Scientist: The target is a DUF5953 family protein from Archangiaceae: MTATSRSLSLVAYAPALTRDDGRPLTIVHGMERAFPGLHLGWMISEEGQRIPLQERDAFVSRERKDGGFPLLRNGDDRFRVTVTGWERPAGTSPGGQAQFEVHANLPLNVGGMAAADVLEAVGEGARAFWGHVDPGGRSTP

The starting nanobody, numbered sequentially, is: EVQLVESGGGVVQPGGSLRLSCVASRINFAFSQMAWYRQTPGNQRDWLATIDFSGRTSYADSVKGRFTVSRDNAKNTVYLQMNSLRPEDTALYYCRDLVGDYWGQGTLVTVSS

Predicted structure:
């Protein structure tokens, strides 16, 4: 029952979102440029269902009241990539300031260089001041 | 590596209450989105509730008002408080990390008189 696939979780911390902030879309485009063939064209609903996004860029560009964008993913179940982001309110962040936090998961089976390129794209798109990468888990195919 | 371990299942009479726990390890729990599902034999897993990293919750209509999902980030744990249980709630209950798509092994809840 042991899974053979490995993944990485990466988290970037950045200045709080502003109204009409372009960073969510910049992050998504950056990830797609960093990993050829990646298309983050689906969202994961609150029910855990994969929903295709007809106008992904427009959808991502809309800001939500809760300061973030939904859990996005690609269409490949064997090679799952996800990204999401949210704004932590000022009262809940370590520095007392509101922050934009971005969390992405990607499989390690594409190689460490691809993972590093995606991490860099997320950090640059978010204008992150800090981030970390943690081992994810293994999934059973 | 990643493990999600459910507990708290058992046998309870109709109208009773149970509290399920799901302890996560080796995930970035504070930034997770956690959900609960249940499954009866021969059926697909049914979504019940989701709690995001900020504590926002949503529920399936079938359990709204009776079930409450909550989280304790210090303990890497998500909970499902189940009240006013009915025989139809008998199922194997699973937690899931929506970000990483990891599932627990399940905990059995039996509601019978």
């Amino acid at each position: 029952m042991t899974a053979t696939s490995r993944s990485l979780s990466l988290v970037a911390y950045a200045p709080a979102l502003t109204r009409d902030d372009g960073r969510p879309l910049t992050i998504v485009h950056g990830m797609e440029r960093a990993f050829p063939g990646l298309h983050l064209g689906w969202m994961i609903s609150e029910e855990g269902q994969r929903i295709p996004l007809q106008e992904r860029d427009a959808f991502v560009s809309r800001e939500r009241k809760d300061g973030g964008f939904p859990l996005l993913r690609n269409g490949d179940d064997r090679f799952r990539v996800t990204v999401t982001g949210w704004e932590r309110p000022a009262g809940t962040s370590p520095g007392g300031q509101a922050q934009f936090e971005v969390h992405a998961n990607l499989p390690l089976n594409v190689g460490g260089m691809a993972a590093a390129d995606v991490l860099e794209a997320v950090g640059e798109g978010a204008r992150a001041f800090w981030g970390h990468v943690d081992p994810g888990g293994r999934s059973t195919p | 590596e990643v493990q999600l371990v459910e507990s708290g299942g058992g046998v309870v009479q109709p109208g009773g209450s149970l509290r399920l726990s799901c302890v996560a390890s080796r995930i970035n729990f504070a930034f997770s989105q956690m959900a609960w599902y249940r499954q009866t034999p021969g059926n697909q897993r049914d979504w019940l509730a989701t709690i995001d990293f900020s504590g926002r919750t949503s529920y399936a209509d079938s359990v709204k008002g009776r079930f409450t999902v909550s989280r304790d980030n210090a303990k890497n744990t998500v909970y499902l408080q189940m009240n006013s249980l009915r025989p139809e709630d008998t199922a194997l209950y699973y937690c899931r990390d929506l970000v990483g798509d990891y599932w627990g092994q399940g905990t059995l809840v039996t509601v019978s008189s």

Every structure and binding effect here is computed rather than measured.

In the first trial, what does N28L/F53P do?

Colleague: It is predicted to boost binding and becomes the incumbent. In the binder's CDR1, N28 only grazes the target's V11, H132 and D134, whereas leucine rests against S9 and D134. In CDR2, proline keeps phenylalanine's contact with the target's W86 and may stiffen the loop. Neither substitution can take sole credit.

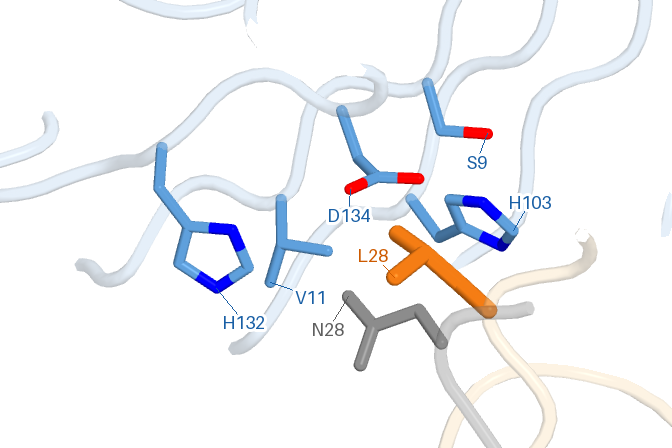
N28L near target S9 and D134, with the old side chain gray, the new one orange and target residues blue. Each close-up shows one of several predicted models, with close polar atoms joined by dashes; the description keeps to bonds found in a majority of the models.

Scientist: What about F31L in CDR1?

Colleague: It underperforms in silico. Leucine still touches the target's V11, W86 and H103, but the backbone hydrogen bond to H103 goes, as does binder V99's contact with target N105. Leucine may fit this partly aromatic patch less well than a flat ring.

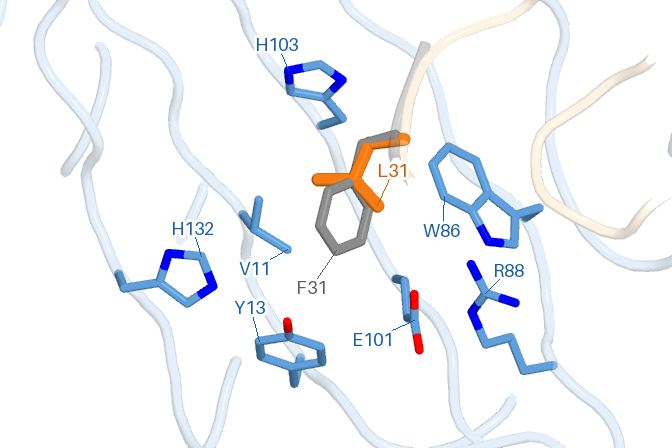
F31L beside target V11, W86 and H103.

Scientist: And L28N/Q33Y?

Colleague: This pair outperforms the incumbent in silico and replaces it. The restored N28 hydrogen-bonds to target S9. In CDR1, Q33 hardly reaches the target's L71 and T84, while tyrosine lies against both and hydrogen-bonds to T84. Binder L98 also gains contact with target I44. Tyrosine plausibly suits this mix of greasy and polar neighbors, though both substitutions may contribute.

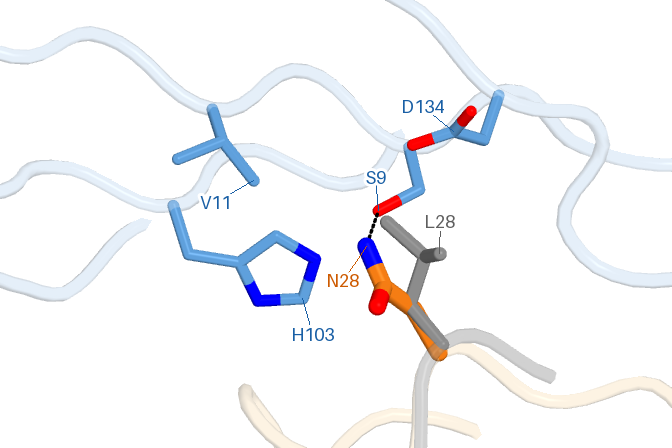
L28N among target S9, V11, H103 and D134.

Scientist: How does F31L/Y33K fare?

Colleague: It is predicted to diminish binding sharply. L31 trades target H103 for E101, and K33 abandons L71 and T84, merely brushing D66. The binder shifts, gaining contacts with target G137 and a salt bridge to R80, but its L98 loses hold of I44 and R80. Lysine seems a poor stand-in for the ring, although F31L is already costly alone.

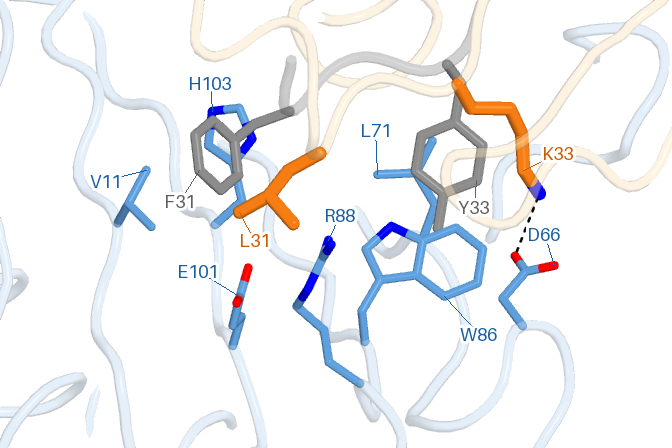
F31L/Y33K with target V11, D66, L71, W86 and H103.

Scientist: What happens with S54Y/L98D?

Colleague: It underperforms badly in silico. In the incumbent, CDR2's S54 skims target W86, while CDR3's L98 nestles against I44 and G48 and makes a backbone hydrogen bond to R80. The variant has no reliable placement, so its contacts are unknown. Putting a charge into leucine's nonpolar site is one plausible cause.

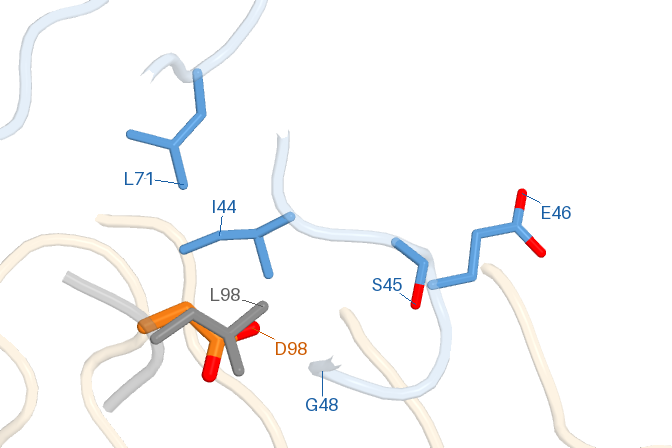
L98D near target I44, G48 and L71.

Scientist: What does S32R do in CDR1?

Colleague: Arginine is predicted to boost binding, and this becomes the incumbent. Serine has no consistent partner, whereas the longer side chain hydrogen-bonds to the backbone of target G136. Binder V2 also gains contact with target G137, and binder F31 with H132. Arginine's reach probably helps secure this edge of the site.

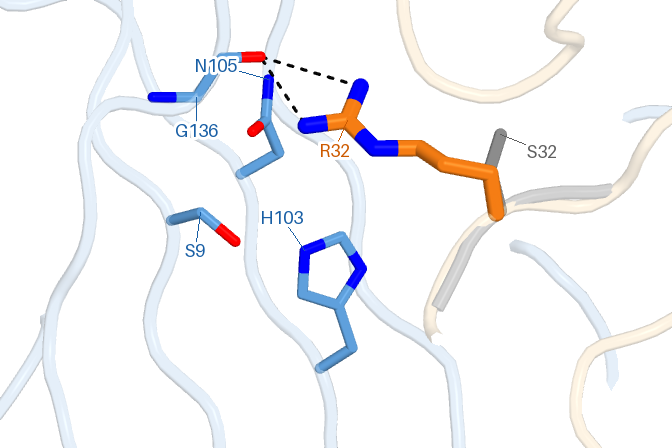
S32R with target H103, N105 and G136.

Scientist: And S54D?

Colleague: Predicted binding diminishes greatly. S54 now sits against target W86, but aspartate only grazes W86, E87 and R88. The binder also loses F31's contact with H132 and S58's hydrogen bond to E46. A carboxylate may be unwelcome beside tryptophan and the acidic E87.

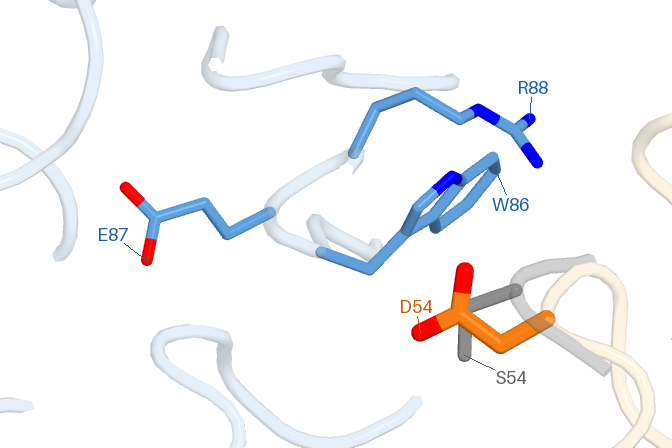
S54D beside target W86, E87 and R88.

Scientist: What comes of S58Y/L98D?

Colleague: It heavily underperforms the incumbent in silico. CDR2's S58 normally touches and hydrogen-bonds to target E46, and L98 holds I44 and G48, but this variant cannot be placed with confidence. L98D is shared with the earlier unplaced variant, which casts suspicion on it without clearing Y58.

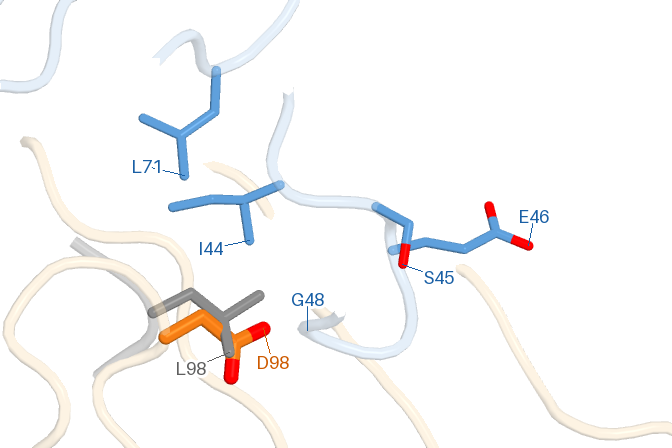
L98D near target I44 and G48, with the variant overlaid on the earlier design's pose.

Scientist: How about R56K in CDR2?

Colleague: Predicted binding is essentially unchanged, so the incumbent stays. Lysine keeps the salt bridge to target D66 while giving up arginine's broader contact with it, and binder R32 gains a hydrogen bond to N105. Either positive side chain appears to serve.

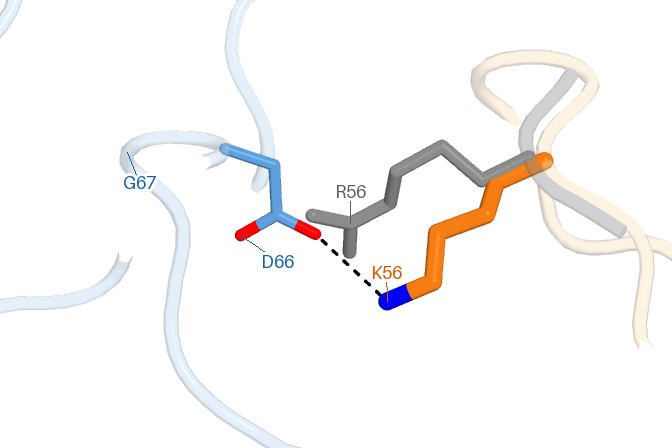
R56K next to target D66 and G67.

Scientist: And F31Y?

Colleague: It ties in silico, and phenylalanine stays. Tyrosine preserves the contacts with target V11, W86, H103 and H132, along with the backbone hydrogen bond. It adds a hydrogen bond to target Y13, whose benefit may be offset by stripping water from the hydroxyl.

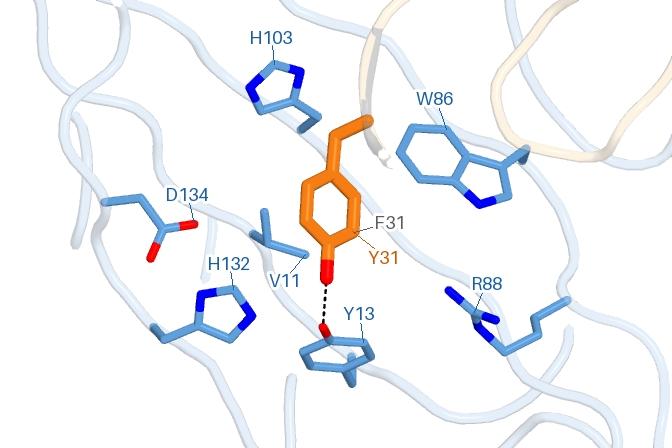
F31Y among target V11, Y13, W86, H103 and H132.

Scientist: What does F31I/R32N do?

Colleague: The pair is predicted to diminish binding severely. I31 finds no lasting partner, and N32 loses target G136, only brushing W86 and H103. The binder moves, and its V2, S54 and R96 let go of G137, W86 and G48, respectively. Branched isoleucine may fit awkwardly, but the two effects cannot be separated.

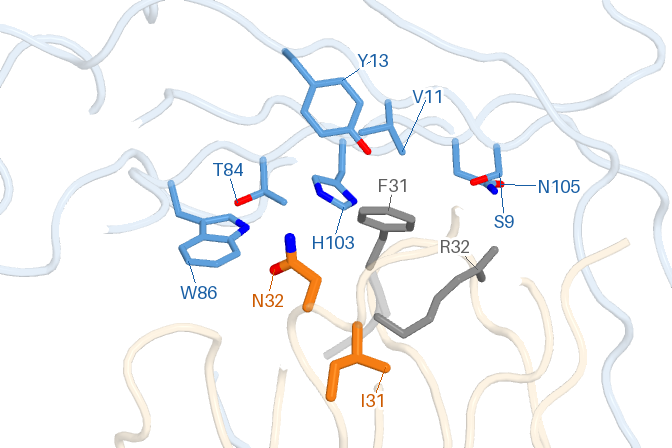
F31I/R32N near target V11, W86 and H103.

Scientist: And F31L/P53F?

Colleague: In silico, it underperforms by a wide margin. L31 keeps target V11 and H103 but loses W86, H132 and the backbone hydrogen bond. F53 touches W86 and H103, yet binder Y33 detaches from T84, and new hydrogen bonds elsewhere do not compensate. The drop exceeds that for F31L alone, hinting that proline helps, though the incumbent has changed since then.

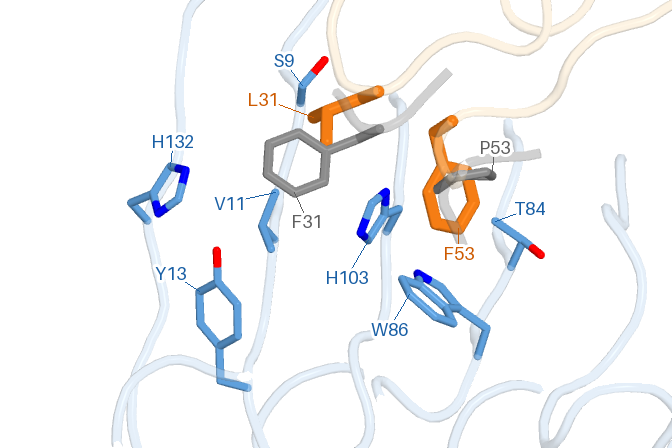
F31L/P53F with target V11, T84, W86 and H103.

Scientist: What about Y33A?

Colleague: Alanine is predicted to diminish binding markedly. The contacts with target L71 and T84 vanish, and binder F31 loses H132 and its hydrogen bond to H103, despite a new salt bridge from binder D101 to R80. This single substitution shows that tyrosine matters in the model, perhaps partly by bracing CDR1.

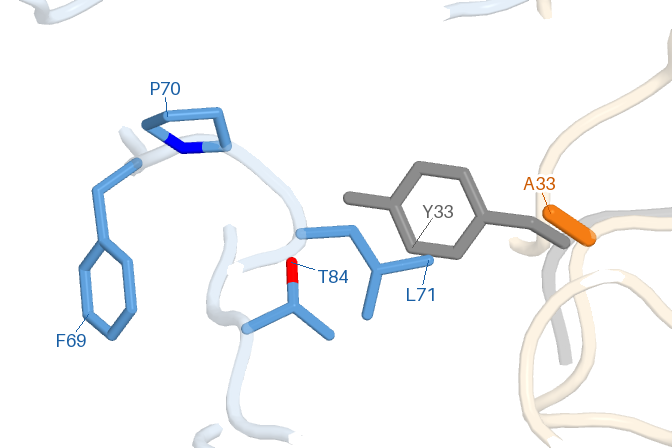
Y33A beside target F69, L71 and T84.

Scientist: How does F31S/V99T compare?

Colleague: It underperforms in silico. S31 touches and hydrogen-bonds to target H103 but gives up V11, W86 and H132. In CDR3, T99 keeps valine's backbone bond to R80 while exchanging L71 and N105 for T82, and binder L98 loses I44. Reduced nonpolar contact at either position could be responsible.

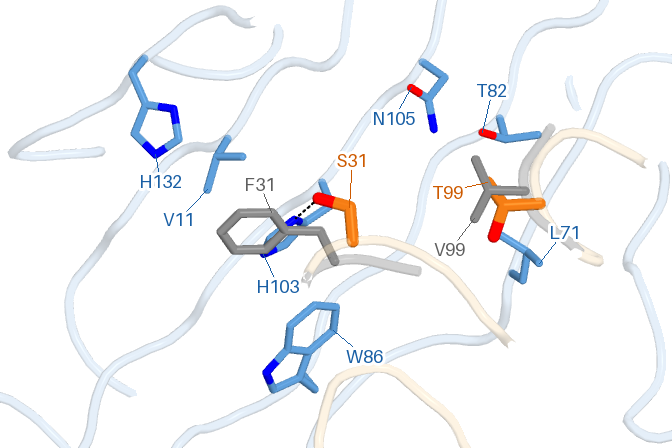
F31S/V99T with target L71, T82, W86 and H103.

Scientist: And F31G/R32S?

Colleague: Predicted binding holds about level, and the incumbent remains. G31 only skims target T84, W86 and H103, and S32 has no stable partner. Binder N28 gains a hydrogen bond to H103, and V99 reaches T82. Glycine may let the loop rearrange, but the contacts do not really explain the tie. Evidently the ring and the arginine are not indispensable.

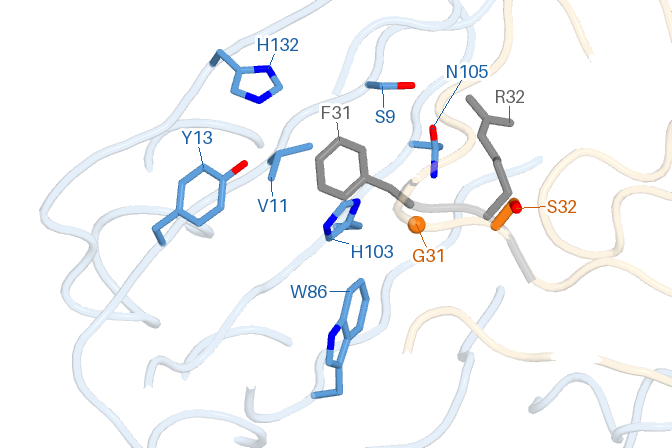
F31G/R32S near target V11, W86 and H103.

Scientist: What does L98S do?

Colleague: It is predicted to diminish binding drastically, leaving no dependable pose. Serine cannot supply leucine's nonpolar bulk against target I44 and G48. Together with the aspartate variants, this suggests that losing leucine is damaging even without adding a charge.

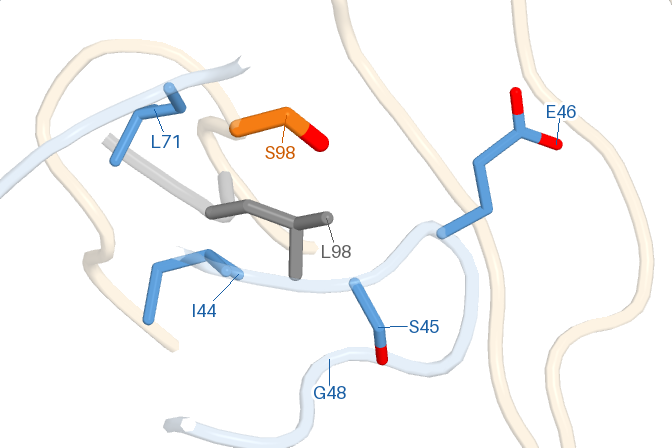
L98S near target I44, G48 and L71.

Scientist: And P53S/R96N?

Colleague: That pair underperforms severely in silico, and its placement is uncertain. In the incumbent, P53 leans on target W86 and CDR3's R96 hydrogen-bonds to the backbone of G48. Serine is more flexible and asparagine shorter, so either could be the cause.

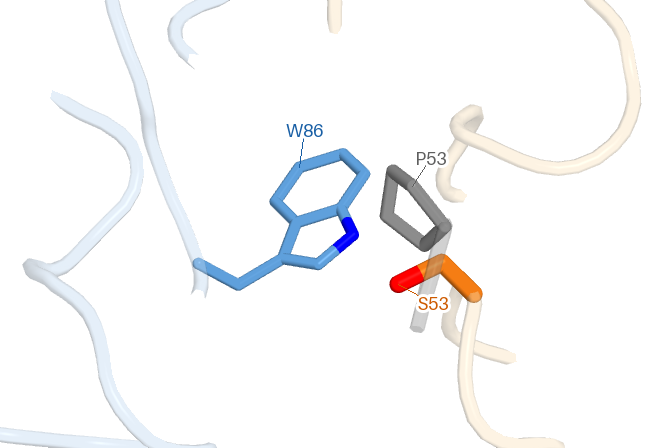
P53S beside target W86.

Scientist: Which design is best overall?

Colleague: The incumbent, carrying S32R/Q33Y/F53P relative to the start. It far outperforms the starting nanobody in silico, with a confidently predicted interface: EVQLVESGGGVVQPGGSLRLSCVASRINFAFRYMAWYRQTPGNQRDWLATIDPSGRTSYADSVKGRFTVSRDNAKNTVYLQMNSLRPEDTALYYCRDLVGDYWGQGTLVTVSS

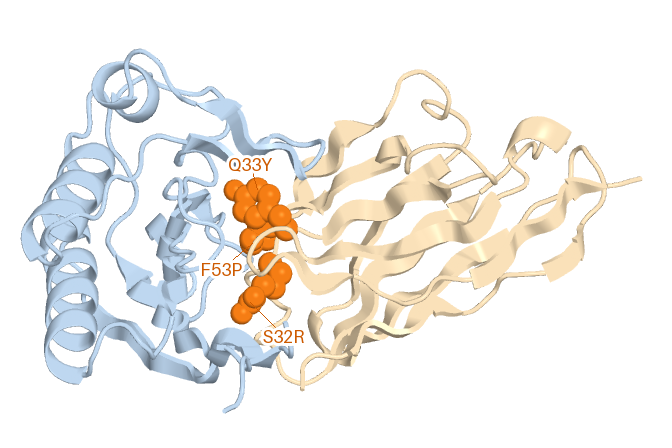
The final complex, with the target pale blue, the binder pale orange and side chains that differ from the start as orange spheres.

Scientist: So what does this target want from a binder?

Colleague: The predictions most clearly favor leucine at binder position 98 against target I44 and G48, and tyrosine at 33 against L71 and T84. At 31, phenylalanine or tyrosine covers V11, W86, H103 and H132, and arginine at 32 reaches G136, although glycine and serine together do about as well. Position 56 takes arginine or lysine opposite D66, and serine suits 54 beside W86.

The support for P53, S58, R96 and V99 comes only from paired substitutions. Binder Y37, W47 and T50 hydrogen-bond to the backbone of target E46 and E47, but go untested.

The predictions argue against small polar residues at 98, alanine at 33, aspartate at 54 and leucine at 31. They also show that an added hydrogen bond or salt bridge is no guarantee of improvement.